# Swapping side chains on a minibinder for Immunity protein 10

The binder covers a face of β-strands on Immunity protein 10, from the Telluria group, and reaches into the surrounding loops. The strands mix small, hydrophobic and polar side chains, while several of the loops carry acidic ones.

The target sequence, possibly one domain of the protein: MKNIFTFRAASIAAQEADDSYIVGFADSRSQPQEYIILQRSVYPDGEPDEDEPDTYFLEINDQATSGYGGIQSATLSQDSFTLVLADDNEYSDGLTAVTVRFDAAQLPADLKQYLGQIFHGTDCTFTAS

The starting binder, a helical protein of 88 residues: SPPKMSETQQRKLARAFRRVAKKMEENGLDAEPFLEAAEEIIEAGGDEEKLLALARKTRSDLPPEFSSVRASLARLEHGVRAAALFAN

Backbone model:
């Protein structure tokens, strides 16, 4: 079986700040050990940043395990969020997917909208139910 | 008062600043502000706005031939925002 990273999130955050959309799922708010964080830079004046591709940035558990792109599909349900990673992703040796489980009551009302903005215009297929 | 990063996030972020400092030194660039920032993160906690400003200013001032360092600084900015996301 390919490597699948699964964890339960006790904290979910979604916000817009500093010209970025930011979404995070973490096993603990105060001392996260297992987490994912997705970010998307926006360009209010329409001028793209030379130093980063116009796509999302993903961090898994550690800032050293982070990068641009590399997600084939992202699926949000009432109690889970799954990333299927591209075959050639650079996040971790053999990692093929990340599955986050959580209580449906934890979902921020605007999470679906922020995730849509993060993946908009990328080759990641985002599905939400 | 502003939210504070957890000790775990402080250590991870300080390590990220030291990694960028090492890359700057390898390219002949002044790494001291990033080493100082790493110390401040450990000793006093991270100030997201100040740390972002340092990384952004440094990146915008570097000429295009330092594209690898500029990319690392952009990644560091993401790390600062990530570390602060769950701060309390």
């Amino acid at each position: 079986m390919k490597n699948i990273f699964t964890f339960r999130a006790a904290s979910i955050a979604a916000q817009e700040a500093d010209d970025s959309y930011i979404v995070g799922f973490a096993d603990s708010r105060s001392q996260p050990q297992e987490y994912i964080i997705l970010q998307r830079s926006v360009y209010p004046d329409g001028e793209p940043d030379e130093d980063e591709p116009d796509t999302y940035f993903l961090e898994i558990n550690d800032q050293a395990t982070s990068g641009y792109g590399g997600i084939q599909s992202a699926t949000l349900s009432q109690d889970s969020f799954t990333l299927v990673l591209a075959d050639d992703n650079e996040y971790s040796d053999g990692l093929t997917a990340v599955t986050v489980r959580f209580d449906a009551a934890q979902l921020p009302a605007d999470l679906k909208q922020y995730l849509g903005q993060i993946f908009h215009g990328t080759d990641c297929t985002f599905t939400a139910s | 008062s502003p939210p504070k990063m957890s000790e775990t996030q402080q250590r991870k972020l300080a390590r990220a600043f030291r990694r960028v400092a090492k890359k700057m030194e390898e390219n002949g660039l002044d790494a001291e502000p990033f080493l100082e920032a790493a110390e401040e993160i450990i000793e006093a906690g991270g100030d997201e706005e100040k740390l972002l400003a340092l990384a952004r200013k440094t990146r915008s001032d570097l000429p295009p031939e330092f594209s690898s360092v500029r990319a690392s600084l952009a990644r560091l900015e993401h790390g600062v925002r990530a570390a602060a996301l769950f701060a309390n």

All structures and binding outcomes here come from computation, and none has been measured. Each design is compared with the reference, the best design up to that point, which is initially the starting binder. Swaps always name binder residues.

## R59→M

What happens when methionine replaces this arginine in helix 3?

R59→M is predicted to diminish binding. Arginine forms salt bridges with the target's D49 and D51, whereas methionine finds no lasting partner. This acidic loop probably needs a positive charge as well as a long side chain.

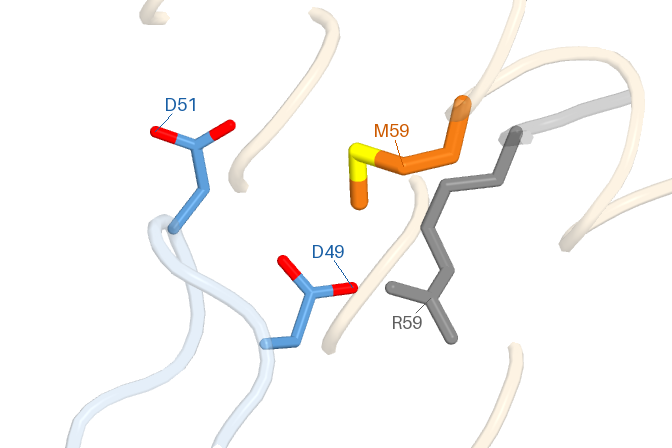
R59→M beside target D49 and D51, with the old side chain gray, the new one orange and target residues blue. In every panel, a dashed line is a polar contact in that particular model; the text follows the consensus of the predictions, so the two can differ.

## L85→K

How does lysine fare at this position in helix 4?

L85→K is predicted to diminish binding sharply. Leucine nestles among the target's A13, Q15, I22 and I37, and the lysine design has no reliable bound structure. Burying a charge in this largely nonpolar patch is likely to be costly.

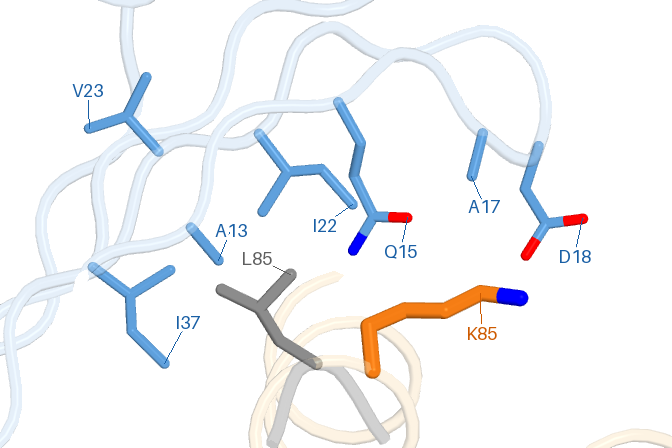
L85→K with nearby target residues, including A13, Q15, I22 and I37.

## N88→E

What does a negative side chain do on the binder's last residue?

Predicted binding is essentially unchanged by N88→E, so the reference stays. Both residues only graze the target's R29. Although the charges are complementary, no salt bridge forms, perhaps because the chain end is mobile.

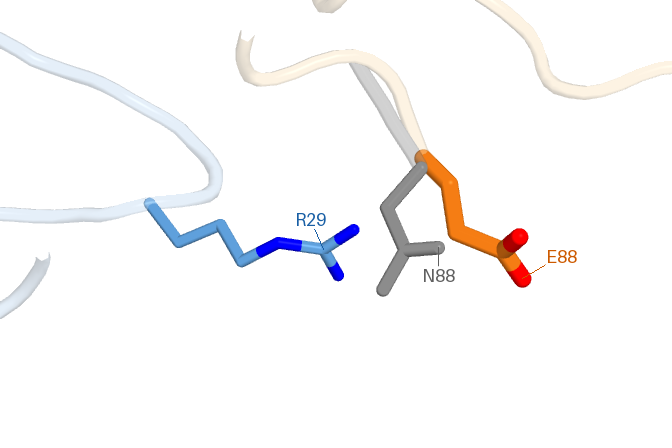
N88→E near target R29.

## L52→H

What comes of putting histidine here in helix 3?

L52→H leaves predicted binding about level and is not kept. Leucine brushes the target's D18, while histidine hydrogen-bonds to its D19. An exposed hydrogen bond may gain little over those the same groups make with water.

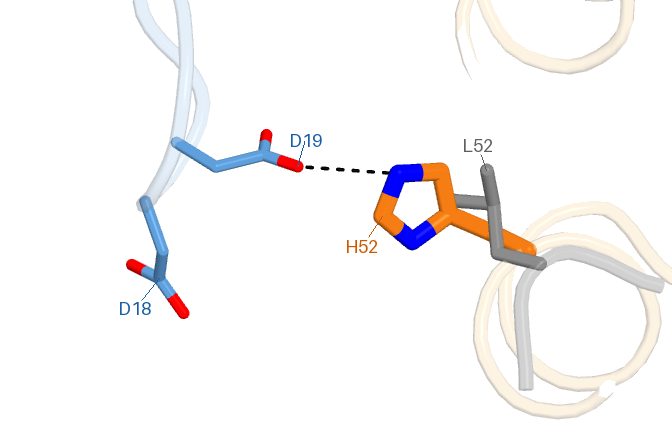
L52→H beside target D18 and D19.

## A16→L

How does the design respond to a larger side chain in helix 1?

With A16→L, predicted binding holds steady and the reference stands. Leucine rests against the target's Q63, which alanine hardly reaches, and binder R56 gains a salt bridge to target D19. Covering a polar loop residue with leucine seems to offer little.

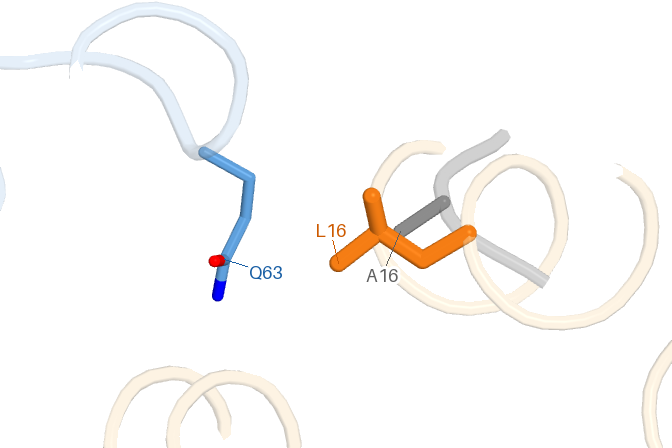
A16→L next to target Q63.

## G79→T

What if this glycine in helix 4 becomes threonine?

G79→T makes no appreciable difference to predicted binding and is set aside. Glycine's backbone hydrogen bond to the target's Q63 gives way to packing against that residue. Target Y68 loses a hydrogen bond with binder H78 but gains contact with binder R75, so the changes may cancel.

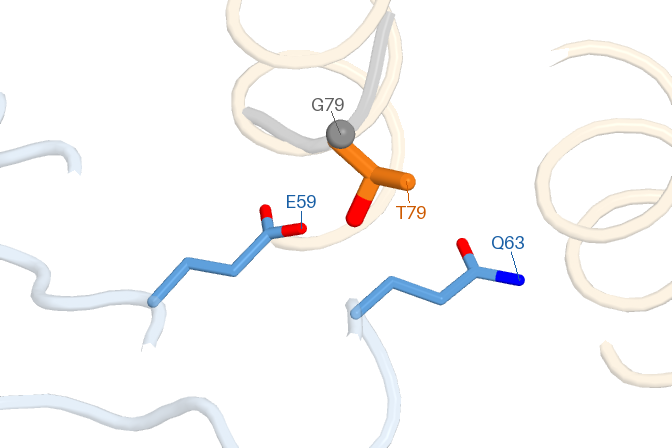
G79→T with target E59 and Q63.

## Q9→N

What is the effect of shortening this helix 1 side chain by one carbon?

A large drop in binding is predicted for Q9→N. Glutamine lies against the target's P32, and asparagine keeps no steady contact. Binder G79 also loses its hydrogen bond to target Q63, while binder R56 settles against target D18. Reach probably matters, though these modest changes do not fully explain so large an effect.

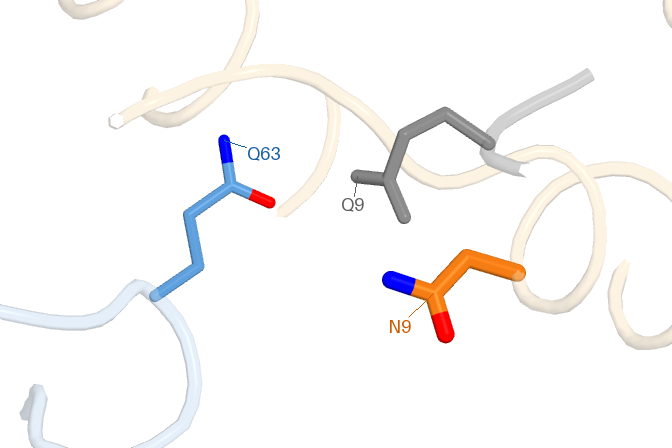
Q9→N with target Q63, showing the old binder laid onto the new pose.

## F86→V

How does valine compare with phenylalanine just beyond helix 4?

F86→V is predicted to diminish binding. The ring spreads over the target's S11, A13, G24, F25, A26, R29 and I37, whereas valine reaches only P32 and I37. Small target residues appear to leave a hollow that a broad ring fills better.

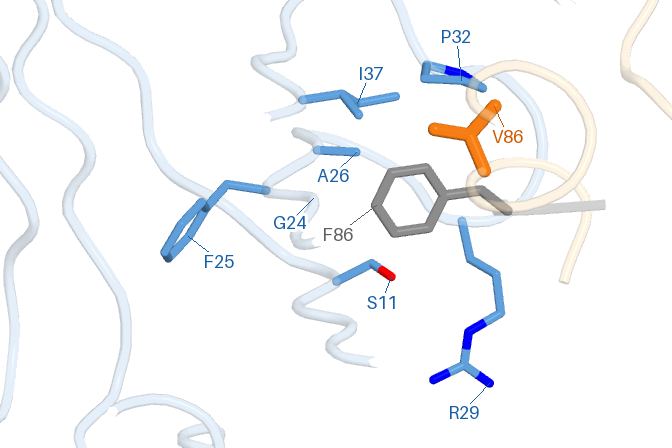
F86→V among target residues including G24, F25, A26, P32 and I37.

## S6→R

What follows when arginine replaces serine in the binder's opening loop?

S6→R greatly diminishes predicted binding. Serine hydrogen-bonds to the backbone of the target's S30, but with arginine the complex cannot be placed with confidence. The longer side chain may crowd this loop, although no dependable structure is available to show it.

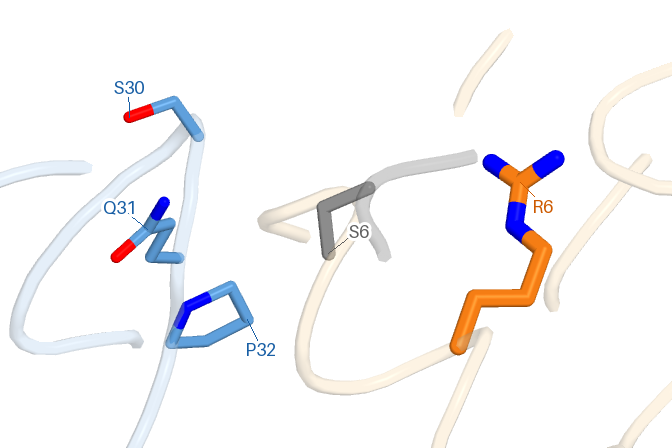
S6→R near target S30, Q31 and P32, with the variant laid onto the earlier design's pose.

## L85→A

What does trimming this leucine to a methyl group do?

The prediction for L85→A is diminished binding, though less severely than with lysine. Alanine only skims the target's A13, Q15 and I22 and no longer reaches I37. It presumably suits the nonpolar patch chemically but leaves it underfilled.

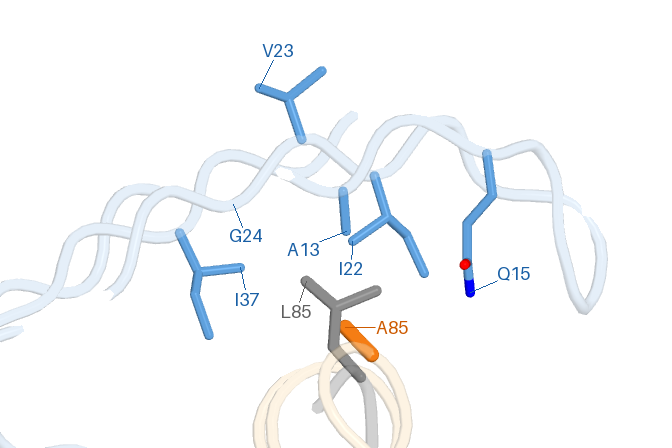
L85→A with target residues including A13, Q15, I22 and I37.

## F86→N

How does a small amide fare in place of the aromatic ring?

F86→N is predicted to diminish binding steeply. No trustworthy pose remains to compare with the ring's broad contact around the target's G24, F25 and A26. Valine keeps a pose and costs less, which suggests that both size and nonpolar character count.

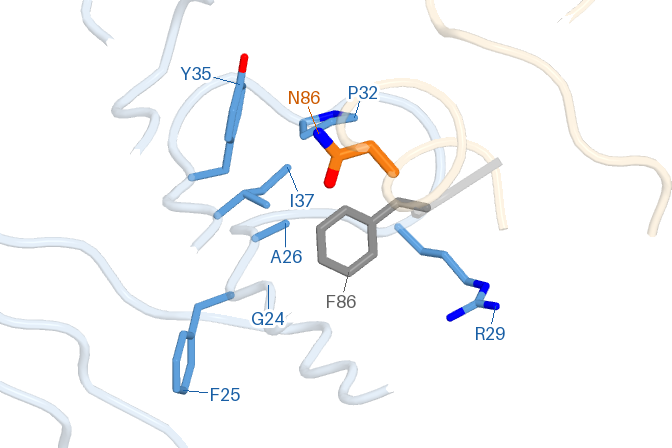
F86→N with target residues including G24, F25, A26 and I37.

## L85→N

What about a polar, uncharged residue close to leucine in size?

Predicted binding falls heavily with L85→N. As with lysine, the bound arrangement becomes uncertain. The patch around the target's I22 and I37 apparently tolerates an underfilled space better than a polar group, charged or not.

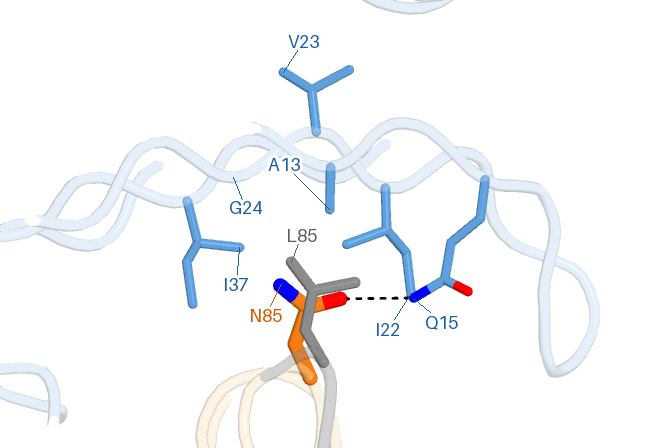
L85→N amid target residues including A13, Q15, I22 and I37.

## R56→K

What happens when one positive residue replaces another in helix 3?

R56→K is predicted to boost binding, and this design becomes the reference. Arginine hardly meets the target's D18, but lysine forms a salt bridge with it. Binder R81 also moves against D18, while binder G79 loses its hydrogen bond to target Q63. Since the charge is the same, the benefit probably comes from how lysine positions it.

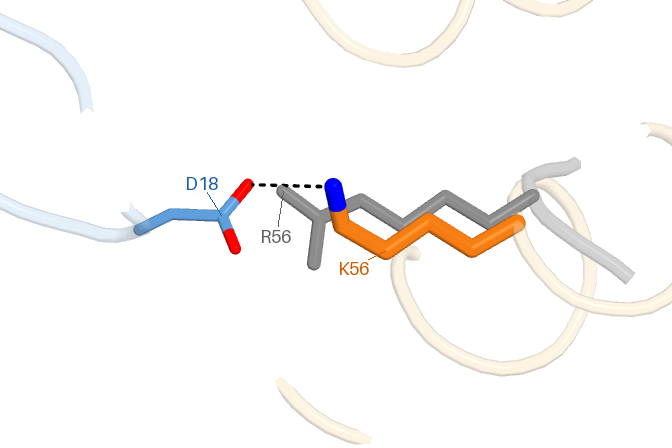
R56→K beside target D18.

## E49→K

What does reversing this charge in helix 3 do?

Added to R56→K, E49→K has no clear effect on predicted binding and is not retained. Neither side chain holds a contact with the target. Extra positive charge seems to do little without a partner in reach.

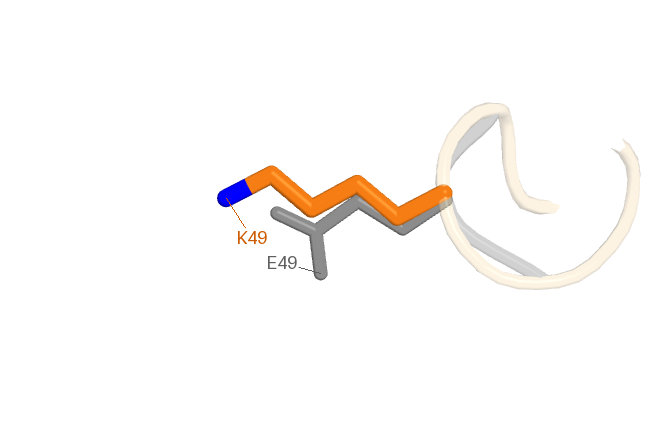
E49→K, with no target residue close enough to be drawn.

## H78→D

How does aspartate behave at this position in helix 4?

H78→D is predicted to diminish binding substantially. Histidine hydrogen-bonds to the target's Q39, E52 and Y68 and packs against its Q39, F57 and Y68. Aspartate keeps the backbone bond to Q39, the bond to Y68 and contact with F57, but brings a negative charge close to E52. Repulsion and lost packing likely outweigh the new contacts that binder A16 and R19 make around target Q63.

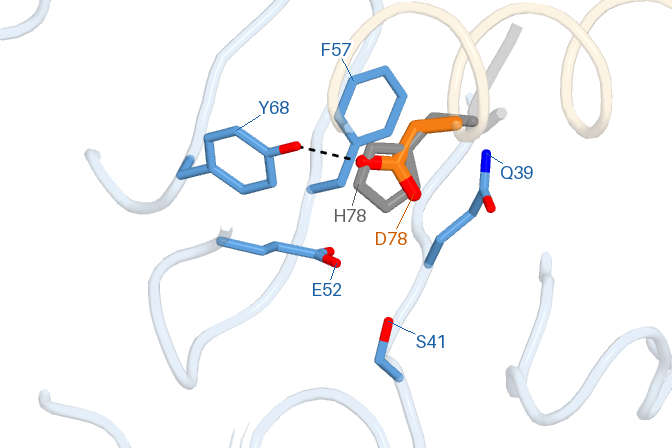
H78→D with target Q39, S41, E52, F57 and Y68.

## A74→K

What results from exchanging this helix 4 alanine for lysine?

A boost in binding is predicted for A74→K, which joins R56→K in the new reference. Alanine is only just in contact with the target's D51 and Y68. Lysine forms salt bridges with target D49 and E52 and lies along E52. Its length plausibly delivers positive charge to a spot where acidic groups cluster.

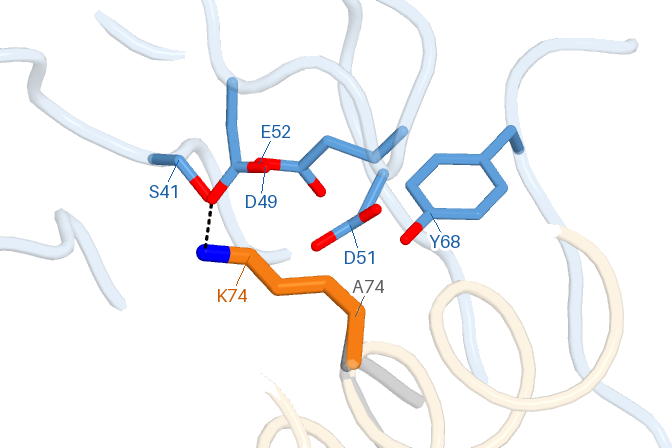
A74→K with target residues including D49, D51, E52 and Y68.

## R70→Y

How does tyrosine compare with arginine at this site in helix 4?

R70→Y diminishes predicted binding by a wide margin. Tyrosine still leans on the target's D51 but cannot keep arginine's salt bridge, and binder R59 stops packing against D51. Hydrogen bonds gained from binder S6 and A87 to target S30 and R29 do not appear to compensate. As at position 59, charge seems to matter more than bulk.

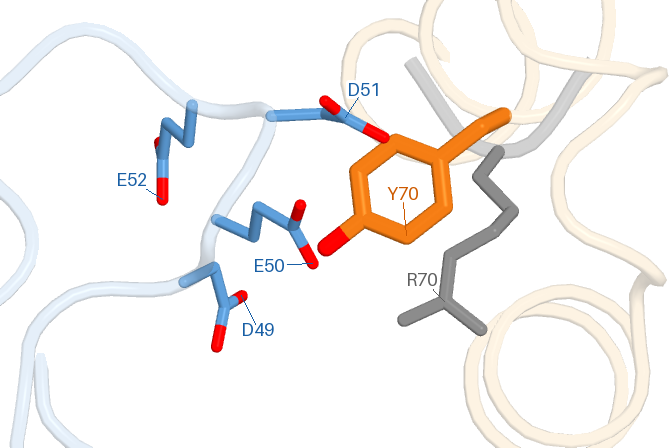
R70→Y beside target D49, E50, D51 and E52.

## A71→S

What does adding a hydroxyl group here in helix 4 do?

Predicted binding stays about the same with A71→S, and the reference is unchanged. Serine hydrogen-bonds to the backbone of the target's D51, which alanine only brushes, while binder F86 loses contact with target F25. The new bond may be too exposed to add much.

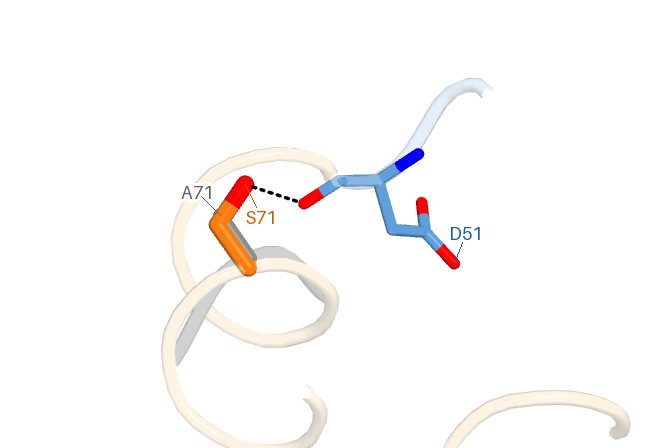
A71→S next to target D51.

## The resulting design

The best design overall carries R56→K/A74→K. Its interface is modelled with confidence, and it is predicted to bind much better than the starting binder.

Its sequence: SPPKMSETQQRKLARAFRRVAKKMEENGLDAEPFLEAAEEIIEAGGDEEKLLALAKKTRSDLPPEFSSVRASLKRLEHGVRAAALFAN

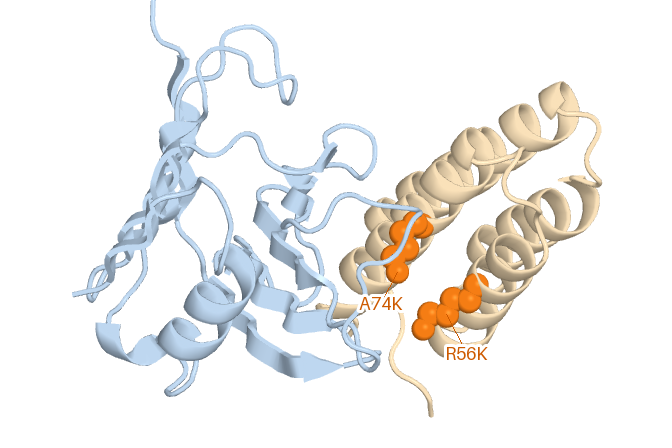
The final complex, with the target pale blue, the binder pale orange and the side chains that differ from the start as orange spheres.

## What this target wants from a binder

The predictions favor nonpolar side chains that fill the hollows on the strands. Binder L85 suits the patch formed by target A13, Q15, I22 and I37, and binder F86 covers the area around target G24, F25 and A26. Smaller nonpolar replacements diminish predicted binding, and polar ones diminish it far more.

They also favor positive charges placed within reach of the acidic loops. Binder R59, R70 and K74 engage the target's D49, D51 and E52 cluster, while binder K56 pairs with target D18. Avoid giving up the charge at position 59 or 70, or placing an acid at position 78, where histidine combines hydrogen bonding and packing around target Q39, E52, F57 and Y68.

Near the target's S30 to P32 loop, the predictions favor keeping the binder's small S6 and longer Q9. Added peripheral hydrogen bonds and charges without a close partner bring little predicted benefit.